The target is a Knr4/Smi1-like domain-containing protein from Flavobacterium. Its binding site spans helices, strands and loops, mixing acidic and hydrophobic side chains.

Target sequence: MTKDLVNLTVKYSFPKRDLKSSIEIADIESYSNLKLPEDYVYYLENYFGFDQFIGVEFIKLWSLEEIIEANESYNIVNELQQTIGIGSNGSGEFIGIEFDENENIKIILSPFIDLDSKYNIEIGSSFTDFLIRLDNGVDWF

Starting antibody Fv: VH: QVQLVQSGAEVKKPGASVKVSCKASGYPLSSYGVHWVRQAPGQGLEWMGYISSRFGLTKYNEKFKGKATMTSDTSASTAYMELSSLRSDDTAVYYCARETTDSLGMAYWGQGTTVTVSS VL: DIVMTQSPSTLSASVGDRVTITCKASQSIKKQVAWYQQKPGKAPKLLISDTSKLESGVPSRFSGSGSGTEFTLTISSLQPDDFATYFCQQNQYPPATFGQGTKLEIK

Predicted structure:
């Protein structure tokens, strides 16, 4: 959505979506009972996942088709309040969007093995900001 | 290549303690949790707990709280498990293990450390 | 704790046979089930994770399926290398728990 997000998707050659998915944004929002942020929706609608290094960290971002299945498999939406998983770092942690009571969001990193919000670490104030931090060489901690 | 190499076999008397090491190579130890699993002679597998230095997280199977203490030294790429107040029924093979990249299955195992407790 | 109960405890079979090992969970779980093969004196070897995901280097004659409380490991045509003990494991809810094992013996 922002110029910064578009520039990053070009810089890192995010794989462009060439086929319309049978999964819609509304399906994910109904599943999670969460309103997805617009910049993340832009990623989901235009790209078919992503899995490479940005800066010093590896990330895997799930595609539109993968979100519900992954959250079910790891029980993320069911075990964590107002949190949906969107990917992983390839190292046993998931990347997610956490919502507060005022619908403000942050991007978080948390371990797959023990689902508890006390372990959530903020890695971005938005999806775009999360990618910008990585592009600037910021690591997870 | 991911590899876990454990310390050698130990023979101990009841009441003693033992510290088993698990040296990781081929990946940063801080990037994954280390699981500990035991197998008593002729028995099945028991999950003892895991440790993640990145999150300051140690989770024990309740059965082993007070028996086992898990620590790690990321600068030495080594995880440790100490067993205290050893009894004969602590005789077992103790394994360290690590999960896969995208699942919780334990794809990488140490060779095992036999701890024998005899009077 | 979730108890994983395997059946049968011992299974006698011949090379070329199709065998199925069942693991029943004491409560409903999702997909975080793994299957391991163990030979005497060796560490367990991961065969299958996430109920049905075949690990790299594991022969395609191994397969897994299931949901809820019942999960299966199937070997479509037994080979001599397959005679071993097999364990299921749930990783869905802590503590992770293993089944008691199934010893697969040559008939």
């Amino acid at each position: 959505m922002t110029k910064d997000l578009v520039n990053l998707t070009v810089k890192y050659s995010f794989p462009k979506r060439d086929l319309k998915s049978s999964i819609e944004i509304a399906d994910i929002e109904s599943y999670s009972n969460l309103k997805l942020p617009e910049d993340y929706v832009y990623y989901l609608e235009n790209y078919f996942g992503f899995d490479q290094f940005i800066g010093v960290e590896f990330i895997k971002l799930w595609s539109l088709e993968e979100i519900i299945e992954a959250n079910e498999s790891y029980n993320i939406v069911n075990e964590l309040q107002q949190t949906i998983g969107i990917g992983s770092n390839g190292s046993g942690e998931f990347i997610g969007i956490e919502f507060d009571e005022n619908e403000n969001i942050k991007i978080i990193l948390s371990p797959f093995i023990d689902l508890d919000s006390k372990y959530n670490i903020e890695i971005g104030s938005s999806f775009t900001d999360f990618l910008i931090r990585l592009d600037n060489g910021v690591d997870w901690f | 290549q991911v590899q876990l190499v454990q310390s050698g076999a130990e023979v101990k008397k009841p009441g003693a303690s033992v510290k088993v090491s698990c040296k990781a190579s081929g990946y940063p130890l801080s990037s994954y949790g280390v699981h500990w699993v035991r197998q008593a002679p002729g028995q099945g597998l028991e999950w003892m707990g895991y440790i993640s230095s990145r999150f300051g997280l140690t989770k024990y199977n309740e059965k082993f709280k007070g028996k086992a203490t898990m620590t790690s030294d990321t600068s030495a790429s080594t995880a440790y498990m100490e067993l205290s107040s050893l009894r004969s029924d602590d005789t077992a093979v103790y394994y360290c293990a690590r999960e896969t990249t995208d699942s919780l299955g334990m794809a990488y195992w140490g060779q095992g450390t036999t701890v024998t407790v005899s009077s | 704790d979730i108890v994983m109960t395997q059946s049968p405890s011992t299974l006698s079979a011949s090379v070329g046979d199709r065998v199925t090992i069942t693991c029943k969970a004491s409560q409903s779980i999702k997909k975080q089930v793994a299957w391991y093969q163990q030979k005497p004196g060796k560490a367990p070897k991961l065969l299958i994770s996430d109920t049905s995901k075949l690990e790299s280097g594991v022969p395609s004659r191994f397969s897994g399926s299931g949901s809820g409380t019942e999960f299966t490991l199937t070997i479509s045509s037994l080979q001599p290398d397959d005679f071993a003990t097999y364990f299921c494991q749930q990783n869905q809810y802590p503590p992770a728990t293993f089944g008691q094992g199934t010893k697969l013996e040559i008939k």

All structures and binding effects here are computed, not measured. H: and L: mark the binder's heavy and light chains, each numbered sequentially, and unprefixed residues belong to the target. Each variant is compared with the baseline, the best design so far.

## Variant 1

Q: H:L57 rests against D114 and Y119, H:E99 grazes G92, and L:K30 pairs with E72 and hydrogen-bonds to N75. What verdict would you give H:L57E, H:E99Y and L:K30L?

A: Very unfavourable; predicted binding drops sharply, and no reliable pose emerges. Placing glutamate beside acidic D114 may contribute.

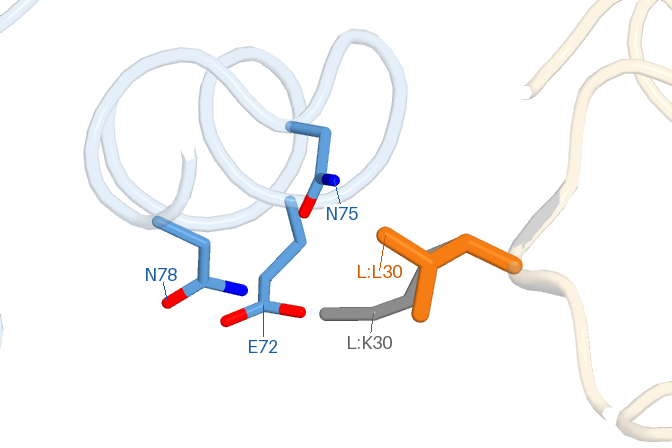
L:K30L is overlaid on the baseline pose near E72 and N75, with the old side chain gray, the new orange and target residues blue. Dashes in these pictures mark polar contacts in a single prediction; only those that persist from model to model count as bonds in the text.

## Variant 2

Q: In CDR-H3, H:T101 touches G90 and H:S103 skims Y74. How would H:T101P and H:S103N change engagement?

A: They strengthen predicted engagement and enter the baseline. Proline keeps the G90 contact and adds a backbone hydrogen bond with G92, while asparagine meets F112. Proline may steady the loop, though either replacement could be responsible.

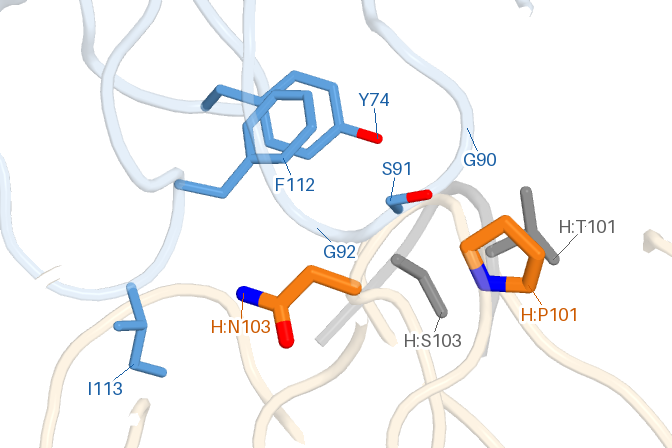
H:T101P and H:S103N appear with G90, G92 and F112.

## Variant 3

Q: H:F55 nestles among L109, P111, Y119 and F141, and H:P101 lies against G90. How would you rate H:F55Y with H:P101L?

A: Very harmful, the prediction suggests, with no dependable pose. The hydroxyl may suit this hydrophobic patch poorly, or leucine may unsettle CDR-H3.

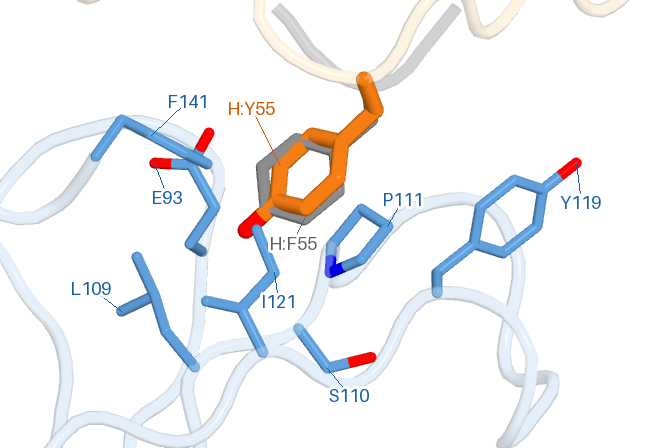
H:F55Y appears with L109, P111 and F141.

## Variant 4

Q: H:L57 contacts P111, I113, D114 and Y119, and H:N103 touches F112. Would one anticipate weaker predicted binding from H:L57K and H:N103S?

A: Yes, binding is predicted to weaken. Lysine keeps Y119 and hydrogen-bonds to the backbone of I113 and D114, while serine only brushes Y74. The new bonds apparently cannot repay the lost packing against P111 and F112.

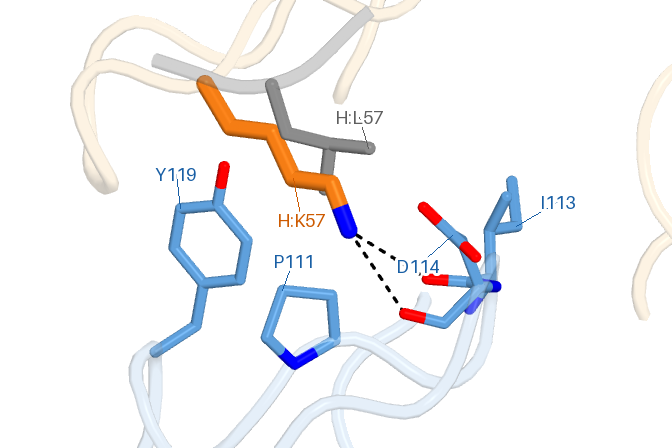
H:L57K appears with I113, D114 and Y119.

## Variant 5

Q: H:E99 lightly touches S91 and G92, and H:N103 meets F112. I need a binder at least as good as the baseline. Does H:E99I with H:N103S clear that bar?

A: No, it is predicted to fall far short, with no trustworthy pose. The glutamate's faint contacts do not explain so large a loss.

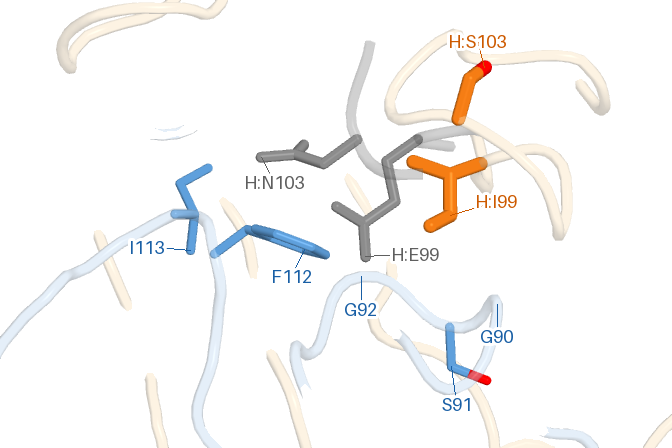
H:E99I and H:N103S appear with S91, G92 and F112.

## Variant 6

Q: H:R54 forms a salt bridge with E93 and touches F141, L:K30 bonds to the E72 backbone, and L:Y93 grazes N75. Do H:R54Q, L:K30I and L:Y93H tighten the predicted grip?

A: Seemingly yes, as modelled, and this becomes the baseline. Glutamine keeps only F141, isoleucine lies against E72 and S73, and histidine makes no lasting contact. Packing along that helix may outweigh the lost salt bridge.

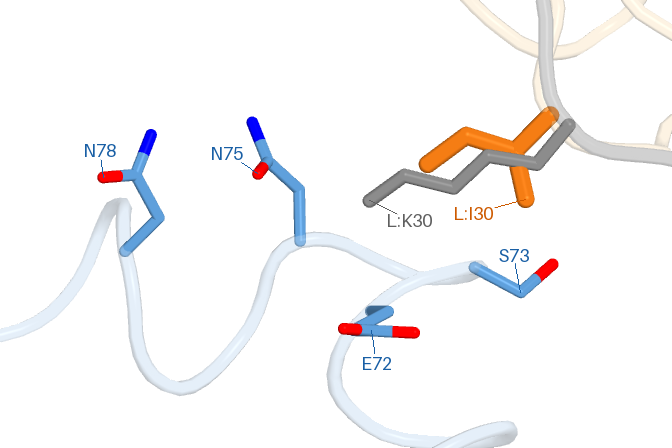
L:K30I appears with E72, S73 and N75.

## Variant 7

Q: In CDR-L1, L:I30 touches E72 and S73, while L:Q32 hydrogen-bonds to the side chain and backbone of S73. What is your verdict on L:I30N with L:Q32I?

A: Very unfavourable; computed binding falls steeply. Both new residues still touch the helix, but isoleucine's side chain cannot hydrogen-bond to S73, a likely cost.

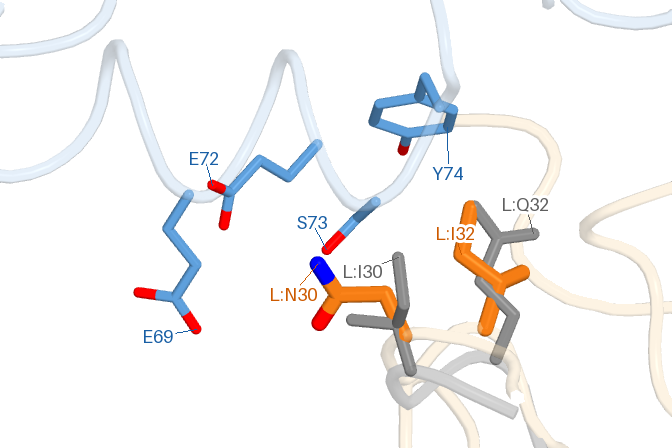
L:I30N and L:Q32I appear with E72, S73 and Y74.

## Variant 8

Q: H:L57 covers P111 and Y119, while H:K59 pairs with D114 and bonds to the I113 backbone. How would H:L57H and H:K59A alter engagement?

A: They greatly weaken predicted engagement, leaving the pose uncertain. Alanine cannot make the salt bridge, and polar histidine may pack less well than leucine.

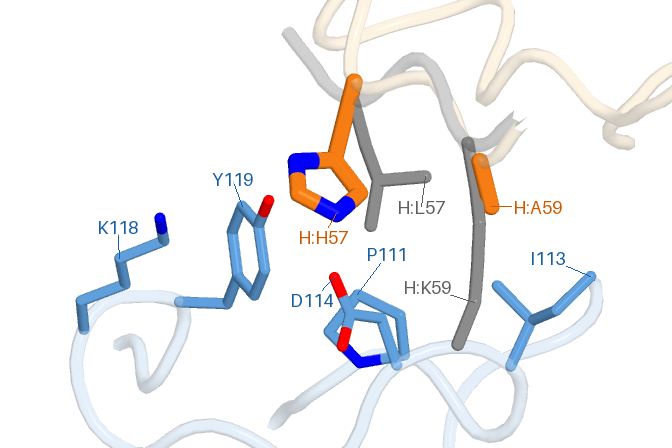
H:L57H and H:K59A are overlaid on the baseline pose near I113, D114 and Y119.

## Variant 9

Q: H:P101 makes backbone hydrogen bonds with S91 and G92, and L:Q32 bonds to S73. How do you rate H:P101R with L:Q32T?

A: Harmful to predicted binding, most likely. Arginine still touches G90 and threonine Y74, but those bonds disappear, as do the bonds from H:D102 to Y74 and S88. Threonine is probably too short to bond with S73.

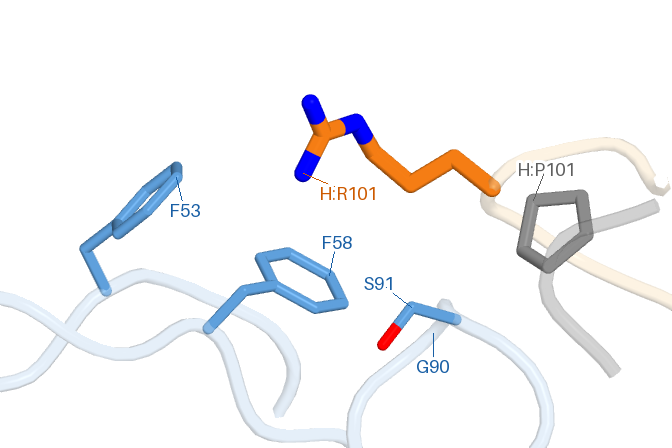
H:P101R appears with F58, G90 and S91.

## Variant 10

Q: In the current baseline, H:E99 still skims S91 and G92, and H:N103 still meets F112. Is H:E99I with H:N103S expected to bind less well here?

A: Yes, predicted binding is much weaker, again without a reliable pose. Variant 4 also carries H:N103S and suffers less, hinting that H:E99 matters, perhaps by supporting the loop.

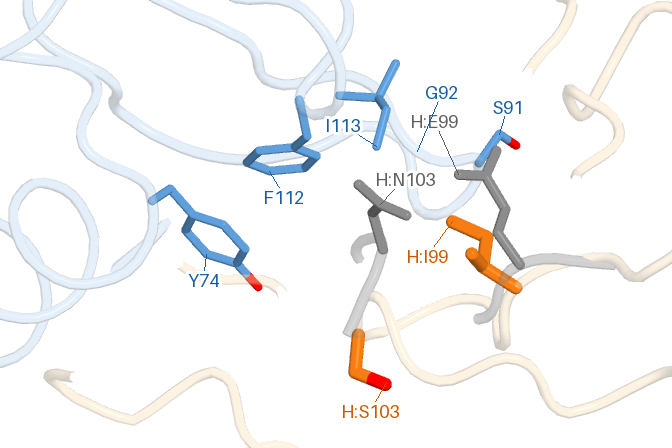
H:E99I and H:N103S appear with Y74, G92 and F112.

## Variant 11

Q: In CDR-H2, H:S52 brushes E93, H:F55 occupies the hydrophobic patch, and H:L57 adjoins D114. Do H:S52G, H:F55L and H:L57D at least match the baseline?

A: No, predicted binding falls far short, and no pose is convincing. Leucine may underfill the patch, and aspartate may repel D114.

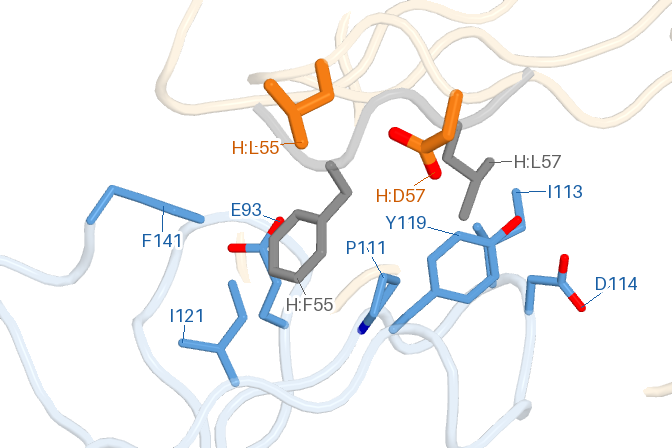
H:F55L and H:L57D are overlaid on the baseline pose near P111, D114 and F141.

## Variant 12

Q: H:F55 contacts L109, I121 and F141, H:P101 touches G90, and L:K31 pairs with E69. Is a variant with H:F55K, H:P101V and L:K31R predicted to hold on more tightly?

A: Seemingly not; its modelled grip loosens greatly, with no clear pose. Putting lysine's charge among hydrophobic residues is one plausible cause.

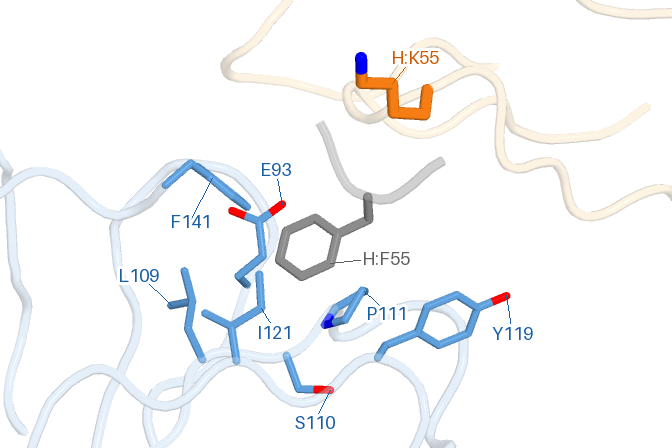
H:F55K is overlaid on the baseline pose near L109, I121 and F141.

## Variant 13

Q: H:E99 grazes S91 and G92, while L:Q32 bonds to S73 and leans on Y74. What verdict fits H:E99S with L:Q32Y?

A: Very unfavourable; predicted binding plunges and the pose is unresolved. Tyrosine may crowd the helix, and serine may support CDR-H3 poorly.

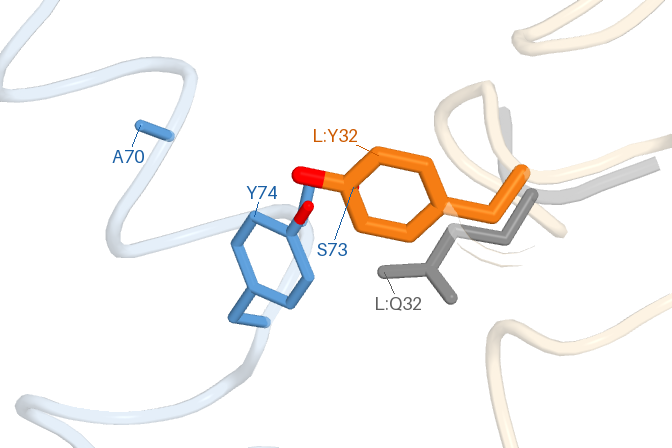
L:Q32Y is overlaid on the baseline pose near A70, S73 and Y74.

## Variant 14

Q: H:D102 hydrogen-bonds to Y74 and S88, and L:Q92 to the S73 backbone. How would H:D102G and L:Q92L affect engagement?

A: They severely weaken computed engagement. The pose shifts, with glycine scarcely reaching F58 and G90, and leucine resting on S73 and Y74. The lost hydrogen bonds probably help to position the binder.

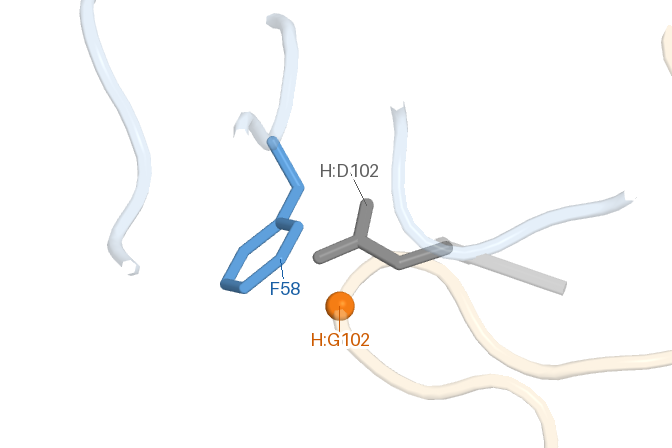
H:D102G appears near F58, with the baseline binder overlaid on the new pose.

## Variant 15

Q: H:F55 sits against P111 and its hydrophobic neighbours, and H:D102 bonds to Y74 and S88. How would you rate H:F55V with H:D102I?

A: Very harmful, by prediction, and no credible pose results. Valine probably covers too little of the patch, and isoleucine lacks aspartate's polar end.

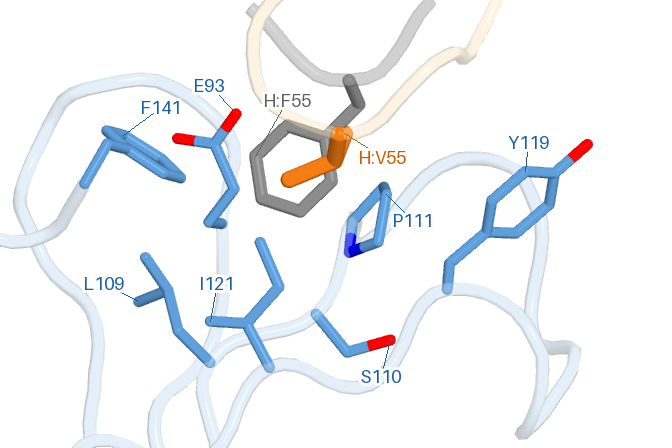
H:F55V appears with P111, Y119 and F141.

## Variant 16

Q: H:S30, in CDR-H1, has no stable target contact, and H:Q54 touches F141. Would one anticipate weaker predicted binding from H:S30I and H:Q54R?

A: No; predicted binding is far better, and this becomes the baseline. Arginine restores the E93 salt bridge while keeping F141, and isoleucine makes no persistent contact. H:S31 and H:D102 gain backbone hydrogen bonds to S91, while H:P101 loses its hold on that loop. The salt bridge is the simplest explanation, though neither replacement is tested alone.

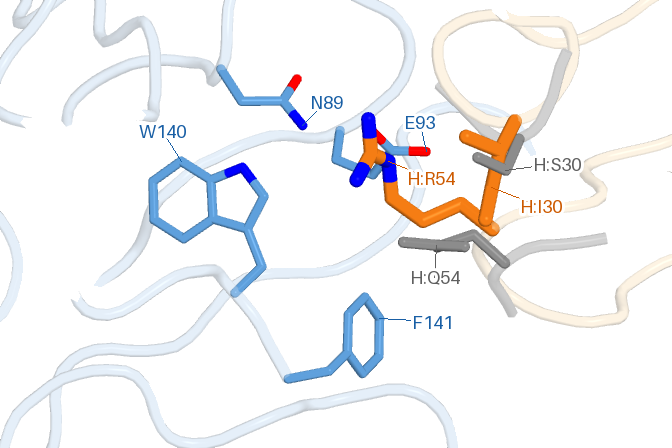
H:Q54R and H:S30I appear with E93, W140 and F141.

## What the target wants

Variant 16 is the best overall and is predicted to bind far better than the start. It differs from it by H:S30I, H:T101P, H:S103N, L:K30I and L:Y93H.

Final sequence: VH: QVQLVQSGAEVKKPGASVKVSCKASGYPLISYGVHWVRQAPGQGLEWMGYISSRFGLTKYNEKFKGKATMTSDTSASTAYMELSSLRSDDTAVYYCARETPDNLGMAYWGQGTTVTVSS VL: DIVMTQSPSTLSASVGDRVTITCKASQSIIKQVAWYQQKPGKAPKLLISDTSKLESGVPSRFSGSGSGTEFTLTISSLQPDDFATYFCQQNQHPPATFGQGTKLEIK

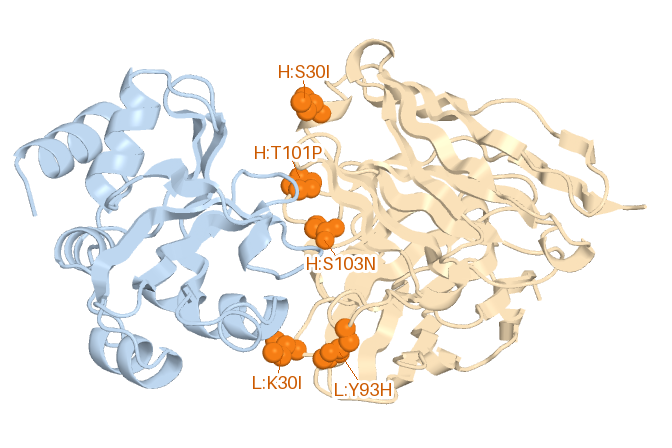
The final complex shows the target in pale blue, the binder in pale orange and side chains that differ from the start as orange spheres.

Because replacements come in groups, each position's preference is an inference. In CDR-H2, the predictions favour phenylalanine at H:55 on the hydrophobic patch and leucine at H:57 beside it, flanked by positive H:R54 and H:K59 facing E93 and D114.

In CDR-H3, they favour acidic H:E99 and H:D102 bonding to G92 and S88, proline at H:101, and asparagine at H:103 against F112. Along the target's helix, they favour hydrophobic L:I30, positive L:K31 opposite E69, and L:Q32 hydrogen-bonding to S73.

The predictions argue against smaller or more polar residues at H:55, charged or polar ones at H:57, and giving up the polar side chains of H:E99, H:D102 and L:Q32.